Designing a minibinder against a DUF3568 family protein

The starting design is a three-helix minibinder of 84 residues, modelled against a DUF3568 family protein from Verrucomicrobiota. Its first and second helices hold the target's largely hydrophobic N-terminal helix, while its first and third lie against the target's strands.

Target sequence: MKNIRSTLLTSLSLASLAFGLSGCSTVALDESGDKSAVYQLNEFRMVLNTTAPVAFAATQKAFREYDLFETKSELNTYDGELYARSRTDDKVFVSVSEMNSKQTLLRIRWSTTGDKKNSRALYDLIERNLR

Starting binder: HSEEEEEEEIIEIMFQAMLKMNNEVFEHEVSEEALELMKEAIEEMEEVMEEIAEEDPEFEDYAEGFEMQADNLLKNIEEAEAAQ

Modelled complex:
């Protein structure tokens, strides 16, 4: 299309105006954003409308449904991490981190090749288990 | 190269903006005017992601996930509008 940068500037300007109306103005990129971009190539990310403990439990159930063998997990009040292995011995990592009182950021990383097909399938099971 | 790094940076910028919009919708009482601006911003971001994926096929999987995230955020915004 015409100009990705012009369209991006338009979208960020609209977002900034919306944030100004809400009284929150922290729109500027922080440095962690650049580091997150590197991991995005190998990571599936999705915002869930639930808490970390609930997403964590849904993930454990999804592991069993997807025939993944949980090897390690840790749940804290506002975040959790889970590790599993597939039948083909791939390492699977899932992180749940609360963003706010009602939403949690889900991150799925399938090791070695960053298998987005499997990550999306696992996400679908997790989301189904949140009903 | 630097073009690929720039596209990755653009995608991350948009993702972070959507995370902030999610926070605003759930943490604050957001006016109908602000919600409309958010929807317009998201639509423009979806257009940017589509253009990136058309130009560089390696980002097609990202575009698919981005659209899912954007659709979920739009649903949250529409629910907030209905609650007013």
């Amino acid at each position: 299309m015409k100009n990705i940068r012009s369209t991006l500037l338009t979208s960020l300007s609209l977002a900034s105006l919306a944030f100004g109306l809400s009284g929150c103005s922290t729109v500027a990129l922080d440095e962690s954003g650049d580091k997150s971009a590197v991991y995005q190539l190998n990571e599936f990310r999705m915002v869930l409308n639930t808490t970390a403990p609930v997403a964590f439990a849904a993930t454990q159930k999804a592991f069993r449904e997807y025939d993944l063998f949980e090897t390690k997990s840790e749940l804290n009040t506002y975040d959790g991490e889970l590790y599993a292995r597939s039948r083909t011995d791939d390492k699977v990592f899932v992180s749940v981190s609360e963003m706010n009182s009602k939403q949690t950021l889900l991150r799925i990383r399938w090791s070695t090749t960053g298998d987005k097909k499997n990550s999306r399938a696992l996400y679908d099971l997790i989301e189904r288990n949140l009903r | 190269h630097s073009e690929e790094e720039e596209e990755e940076e653009i995608i991350e910028i948009m993702f972070q903006a959507m995370l902030k919009m999610n926070n605003e919708v759930f943490e604050h009482e957001v006016s109908e005017e602000a919600l409309e601006l958010m929807k317009e911003a998201i639509e423009e971001m979806e257009e940017v992601m589509e253009e990136i994926a058309e130009e560089d096929p390696e980002f097609e999987d990202y575009a698919e996930g981005f659209e899912m995230q954007a659709d979920n955020l739009l649903k949250n915004i529409e629910e907030a509008e209905a609650a007013q």

Every structure and effect on binding described here is a computed estimate, plausible but never measured. Each round makes substitutions in the parent, the best binder so far.

1. What do A17T, N22M, G65M and Q69M do together? Binder Ala17 and Gly65 only graze the target, while Asn22 hydrogen-bonds to target Gln103 and Gln69 to the backbone of target Val47. The set is predicted to impair binding. No reliable complex emerges, perhaps because methionine cannot replace those hydrogen bonds.

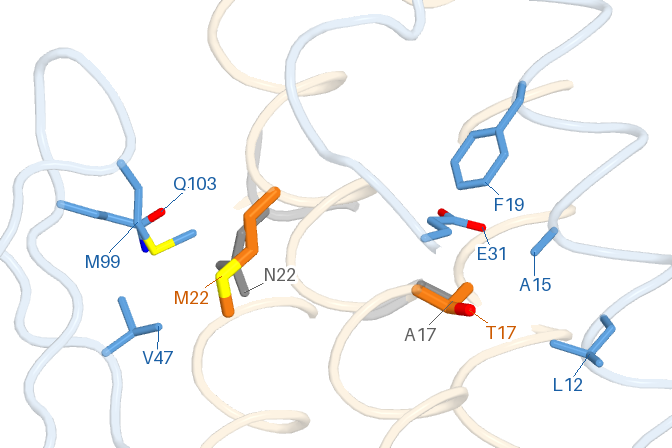
N22M and A17T near target Phe19, Val47 and Gln103, with old side chains gray, new ones orange and target residues blue. Here and below, any dashes link polar atoms that lie close in one sampled model; the discussion ignores those that don't recur across predictions.

2. How do I11V, E44T and D61A fare? Binder Ile11 brushes target Gln40, Glu44 lies against target Thr7, Thr10 and Ser11, and Asp61 meets target Lys116. The calculation disfavors them. Thr44 retains only target Thr10, and Ala61 offers the lysine no countercharge; either could contribute.

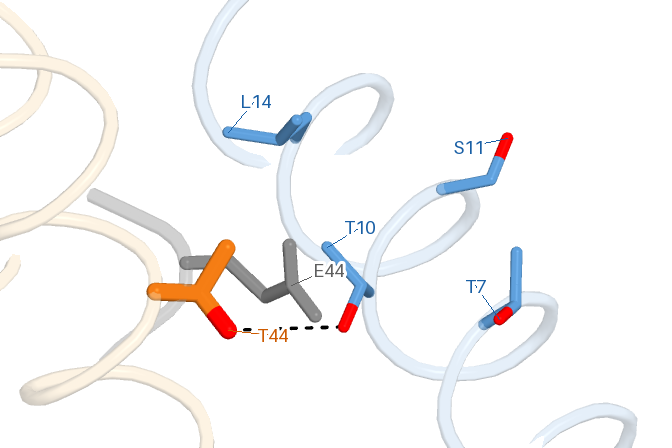
E44T beside target Thr7, Thr10, Ser11 and Leu14.

3. What about I13R, F26I and Y62D? Binder Ile13 touches target Leu12 and Leu29, Phe26 meets target Lys102 and Gln103, and Tyr62 hydrogen-bonds to the backbone of target Gln40 and Leu41. Binding is predicted to suffer. Ile26 stays in contact and Asp62 forms a salt bridge with target Lys116, but Arg13 hardly engages the leucines, which probably suit its charge poorly.

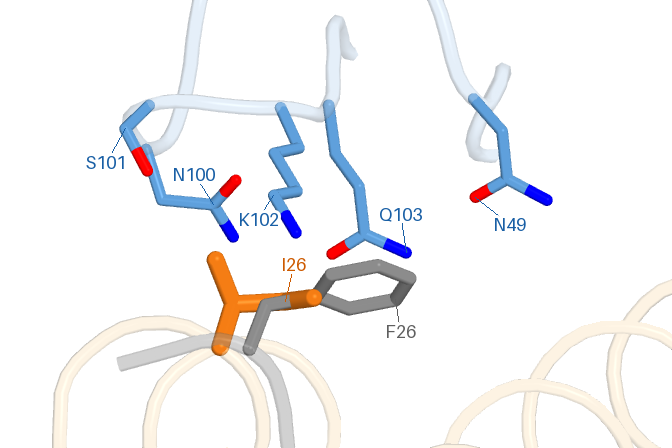
F26I beside target Asn100, Lys102 and Gln103.

4. What follows from Q16F, L19P, E47K and E64I? Binder Gln16 and Glu47 make marginal contacts, Leu19 rests on target Met99, and Glu64 pairs with target Arg120. This variant is strongly disfavored and cannot be placed with confidence. A proline within the first helix is a likely culprit, though the salt-bridging charge is also gone.

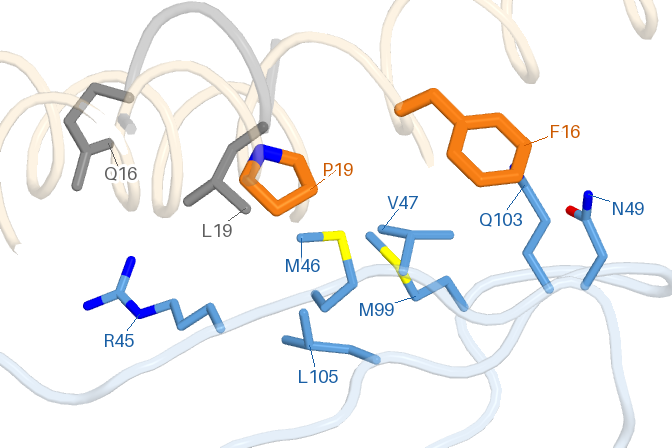
L19P and Q16F near target Arg45, Met99 and Leu105.

5. Do F15W, S31N, V48I and E51K help or hurt? Binder Phe15 lies on target Arg45, Val48 on target Thr7 and Leu8, and Glu51 on target Met1 and Ile4; the loop residue Ser31 has no lasting partner. They are predicted to impair binding severely. Extra bulk at binder positions 15 and 48 may fit badly, but there is no dependable structure to check.

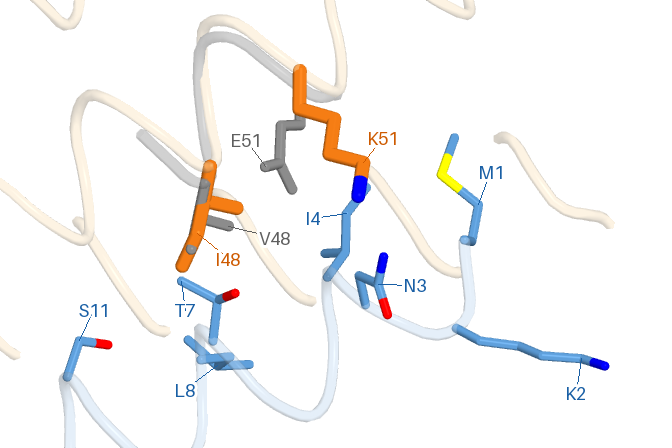
V48I and E51K near target Met1, Ile4, Thr7 and Leu8.

6. What happens with I11M, E40K, Y62N and G65M? Binder Tyr62 bonds to the backbone of target Gln40 and Leu41, whereas Ile11, Glu40 and Gly65 only skim the target. The combination is predicted to improve binding and becomes the parent. Met65 now reaches target Phe44, while the other three make faint contacts. Replacing a helical glycine with a hydrophobic side chain may outweigh the tyrosine's loss, though no substitution is tested alone.

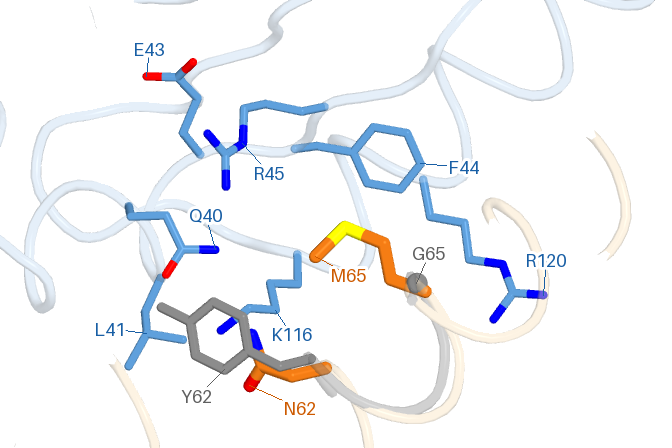
Y62N and G65M near target Gln40, Leu41, Phe44 and Lys116.

7. How does L37F fare alone, where the binder's leucine sits against target Leu17, Ala18 and Leu21? It is disfavored by the calculation. The ring trades target Leu21 for Leu14, and binder Ala34 and Met38 lose target Ala18, suggesting that its bulk disturbs the fit between the helices.

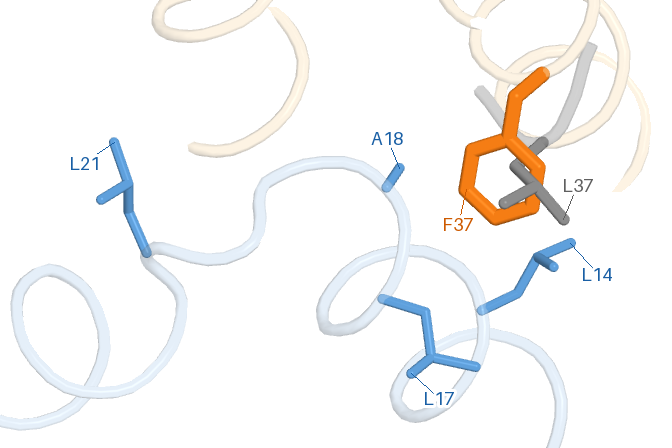
L37F among target Leu14, Leu17, Ala18 and Leu21.

8. What do N22M, N72L and E81K bring? Binder Asn22 hydrogen-bonds to target Gln103 and Asn72 to the backbone of target Val47, while Glu81 has no steady partner. Predicted binding falls sharply. The binder finds no convincing placement, plausibly because nonpolar side chains replace both bonding amides.

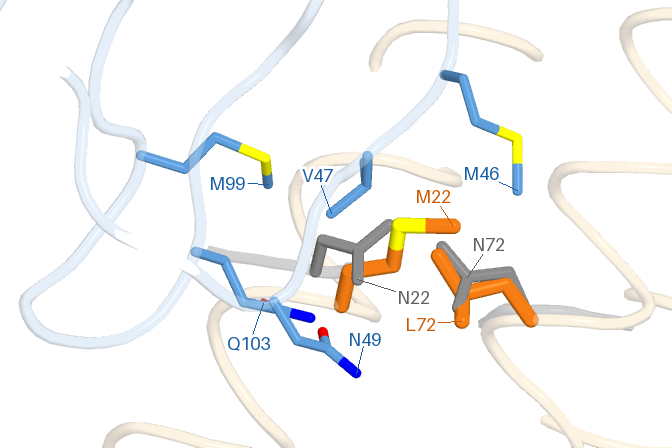
N22M and N72L near target Met46, Val47 and Gln103.

9. And E6A, A34P and L37N? Binder Glu6 forms a salt bridge with target Arg5, and Ala34 and Leu37 both touch target Ala18 and Leu21. The calculation disfavors the trio. None of the new residues holds a contact and the binder shifts, consistent with losing both a charge pair and a hydrophobic patch.

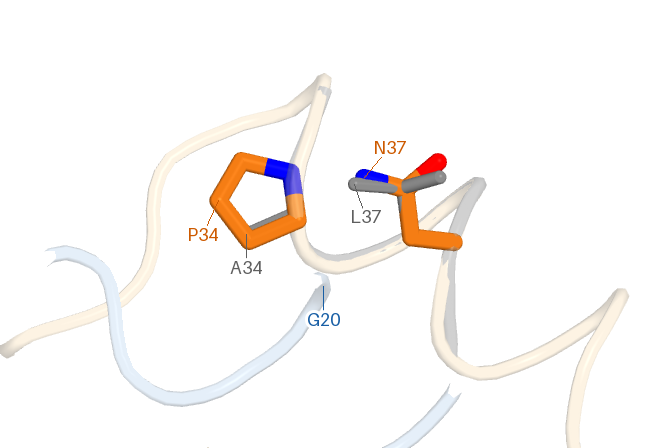
L37N and A34P with target Gly20, the old binder superimposed on the new pose.

10. Does A17T matter, given that the binder's alanine only grazes target Phe19? It is predicted to improve binding and is carried forward. Thr17 lightly touches target Leu12, Ala15, Phe19 and Val27; binder Met21 gains target Ala15, though binder Met45 loses target Ser11. The slightly larger side chain probably fills spare room, a benefit that its companions may have masked in round 1.

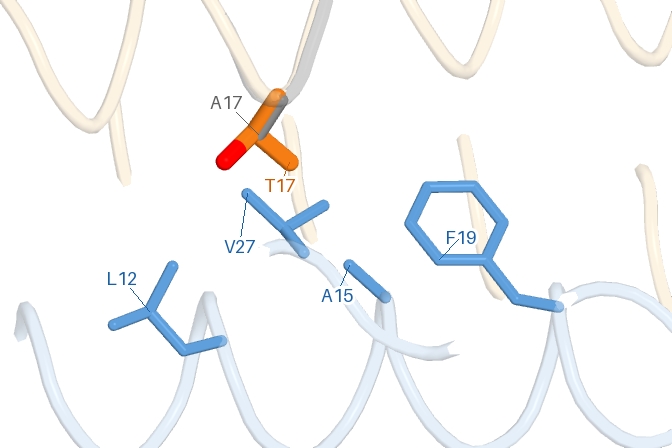
A17T among target Leu12, Ala15, Phe19 and Val27.

11. What is the effect of E5R, V48R and E51R? Binder Glu5 has no regular partner, Val48 meets target Thr7 and Leu8, and Glu51 bonds to the backbone of target Ile4. The set is heavily disfavored. The arginines make little contact, and the binder moves, losing its salt bridge to target Arg5. Long positive side chains may be unwelcome beside this basic, partly hydrophobic end of the target.

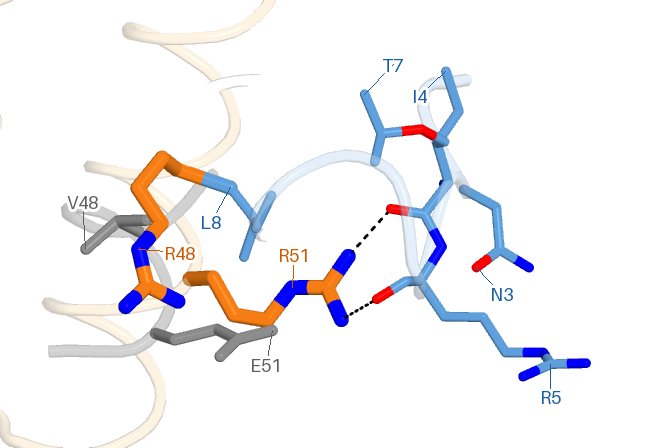
V48R and E51R near target Ile4, Arg5, Thr7 and Leu8.

12. How about M14E, M21H and E55Y? Binder Met14 contacts target Leu8, Met21 covers target Ala15 and Phe19, and Glu55 bonds to the backbone of target Met1. They are predicted to impair binding greatly. The arrangement becomes uncertain, possibly because a charge and a polar ring suit the hydrophobic target helix poorly.

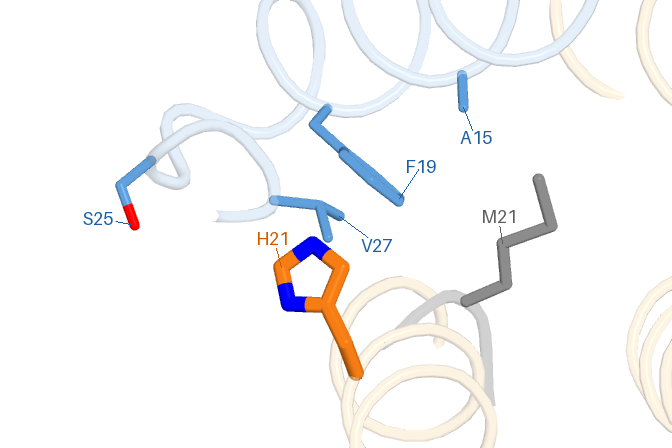
M21H near target Ala15 and Phe19, the variant superimposed on the earlier design's pose.

13. Where do F26M, E44I, N62Q and E64Q lead? Binder Phe26 meets target Lys102 and Gln103, Glu44 spans target Thr7, Thr10 and Ser11, Asn62 brushes target Leu41, and Glu64 pairs with target Arg120. The calculation strongly disfavors them. Met26 and Gln62 keep similar contacts, but Ile44 loses target Thr10 and Gln64 gives up the salt bridge, which may explain part of the drop.

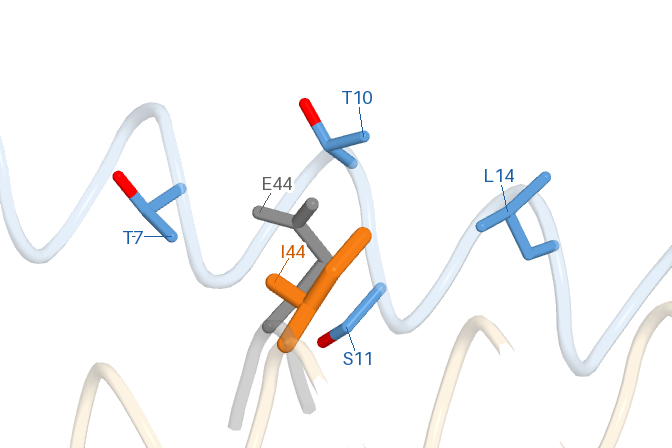
E44I beside target Thr7, Thr10 and Ser11.

14. What comes of A34V, L37M and D61G? Binder Ala34 touches target Ala18 and Leu21, Leu37 touches target Leu17 and Ala18, and Asp61 skims target Lys116. The variant is disfavored. Val34 keeps only target Ala18 and Met37 only target Leu17, so shape seems to matter here as well as hydrophobicity. Gly61 may also loosen the third helix.

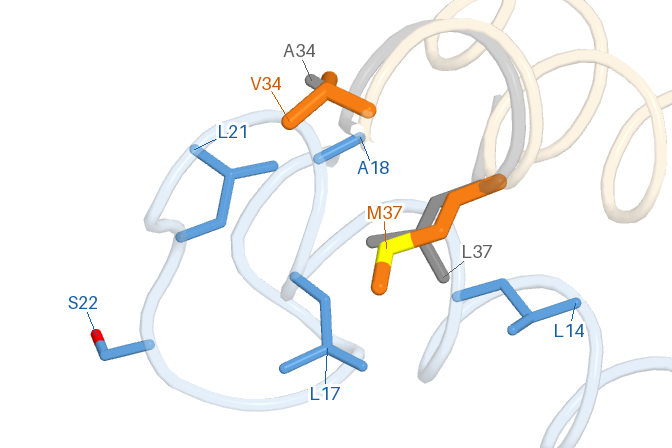
L37M and A34V near target Leu17, Ala18 and Leu21.

15. What does I13A do, where the binder's isoleucine rests against target Leu12 and Leu29? It is predicted to impair binding. Alanine reaches neither leucine and only brushes target Val27, presumably leaving a hydrophobic gap.

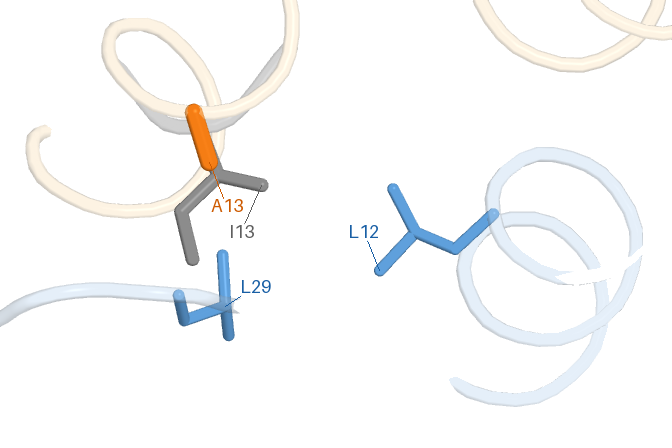
I13A beside target Leu12 and Leu29.

16. How do L19H, K20N and E55A compare with the parent? Binder Leu19 leans on target Met99, Lys20 lies along target Phe19, and Glu55 bonds to the backbone of target Met1. They are strongly disfavored, and no trustworthy complex results. Lost nonpolar contact and a missing hydrogen bond are both possible causes.

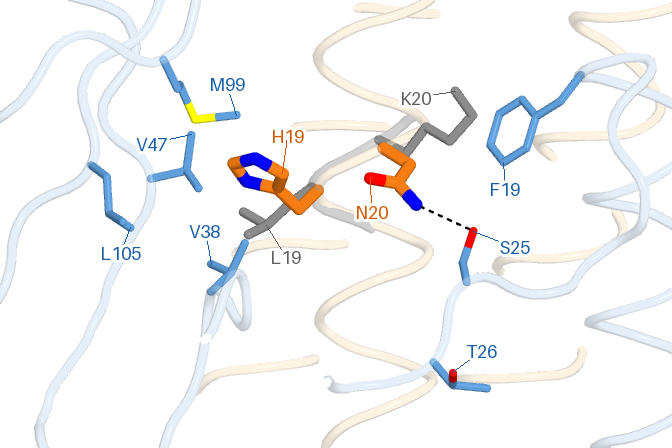
K20N and L19H near target Phe19, Met99 and Leu105.

17. What of K20A, N22M, E44Q and V48E? Binder Lys20 meets target Phe19, Asn22 bonds to target Gln103, and Glu44 and Val48 share target Thr7, the valine also reaching target Leu8. A large loss of binding is predicted. Ala20 and Gln44 remain in contact, but Met22 turns to target Val47, and Glu48 leaves target Leu8 and hydrogen-bonds to target Ser11. These new contacts apparently fail to repay the old ones.

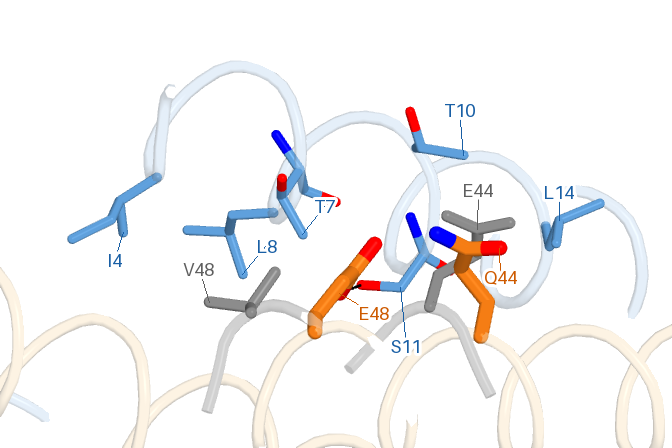
E44Q and V48E near target Thr7, Leu8, Thr10 and Ser11.

18. What happens with M14Q, E44Q and Q69N? Binder Met14 touches target Leu8, Glu44 spans target Thr7, Thr10 and Ser11, and Gln69 bonds to the backbone of target Arg45. The calculation favors the set, and it is kept. Gln14 and Gln44 preserve those contacts, while Asn69 bonds to the backbone of both target Arg45 and Val47, although binder Asn72 loses its bond to the latter. The shorter amide may fit the strand better, and a neutral Gln44 may suit its uncharged neighbours, but their effects cannot be separated.

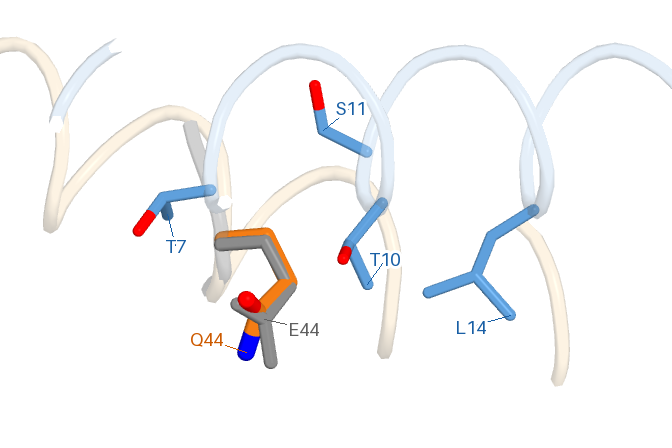
E44Q beside target Thr7, Thr10, Ser11 and Leu14.

The best design carries I11M, M14Q, A17T, E40K, E44Q, Y62N, G65M and Q69N, from rounds 6, 10 and 18. It is strongly favored over the start, and its interface is predicted with confidence.

Final binder: HSEEEEEEEIMEIQFQTMLKMNNEVFEHEVSEEALELMKKAIEQMEEVMEEIAEEDPEFEDNAEMFEMNADNLLKNIEEAEAAQ

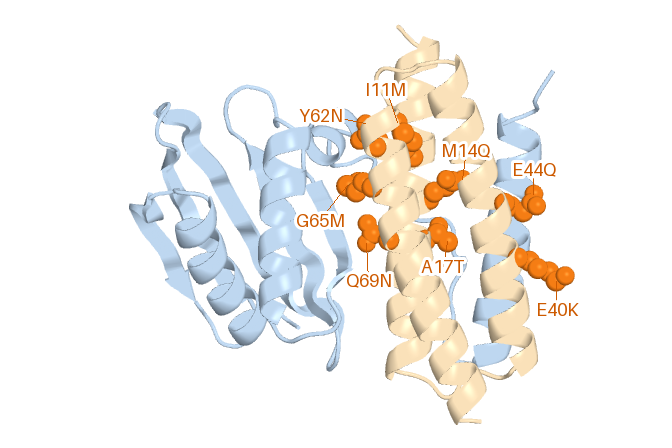
The final complex, with the target pale blue, the binder pale orange and side chains that differ from the start as orange spheres.

Along the target's N-terminal helix, the predictions favor closely fitted, mostly nonpolar side chains. Single substitutions give the clearest lessons: isoleucine over alanine at binder position 13, threonine over alanine at 17, and leucine over phenylalanine at 37. Binder Met21, Ala34 and Val48 extend this surface, and neutral glutamines are accepted at 14 and 44.

Against the target's strands, where the evidence comes from combined substitutions, they favor hydrophobic binder residues, with Leu19 on target Met99 and Met65 on target Phe44. Beside these sit hydrogen-bonding amides, binder Asn22 for target Gln103 and binder Asn69 for the strand backbone. Salt bridges from binder Glu6 and Glu64 to target Arg5 and Arg120 complete the interface. The predictions disfavor sets that put proline in the binder's helices, methionine at its position 22, or a charge at its positions 13, 14 or 48.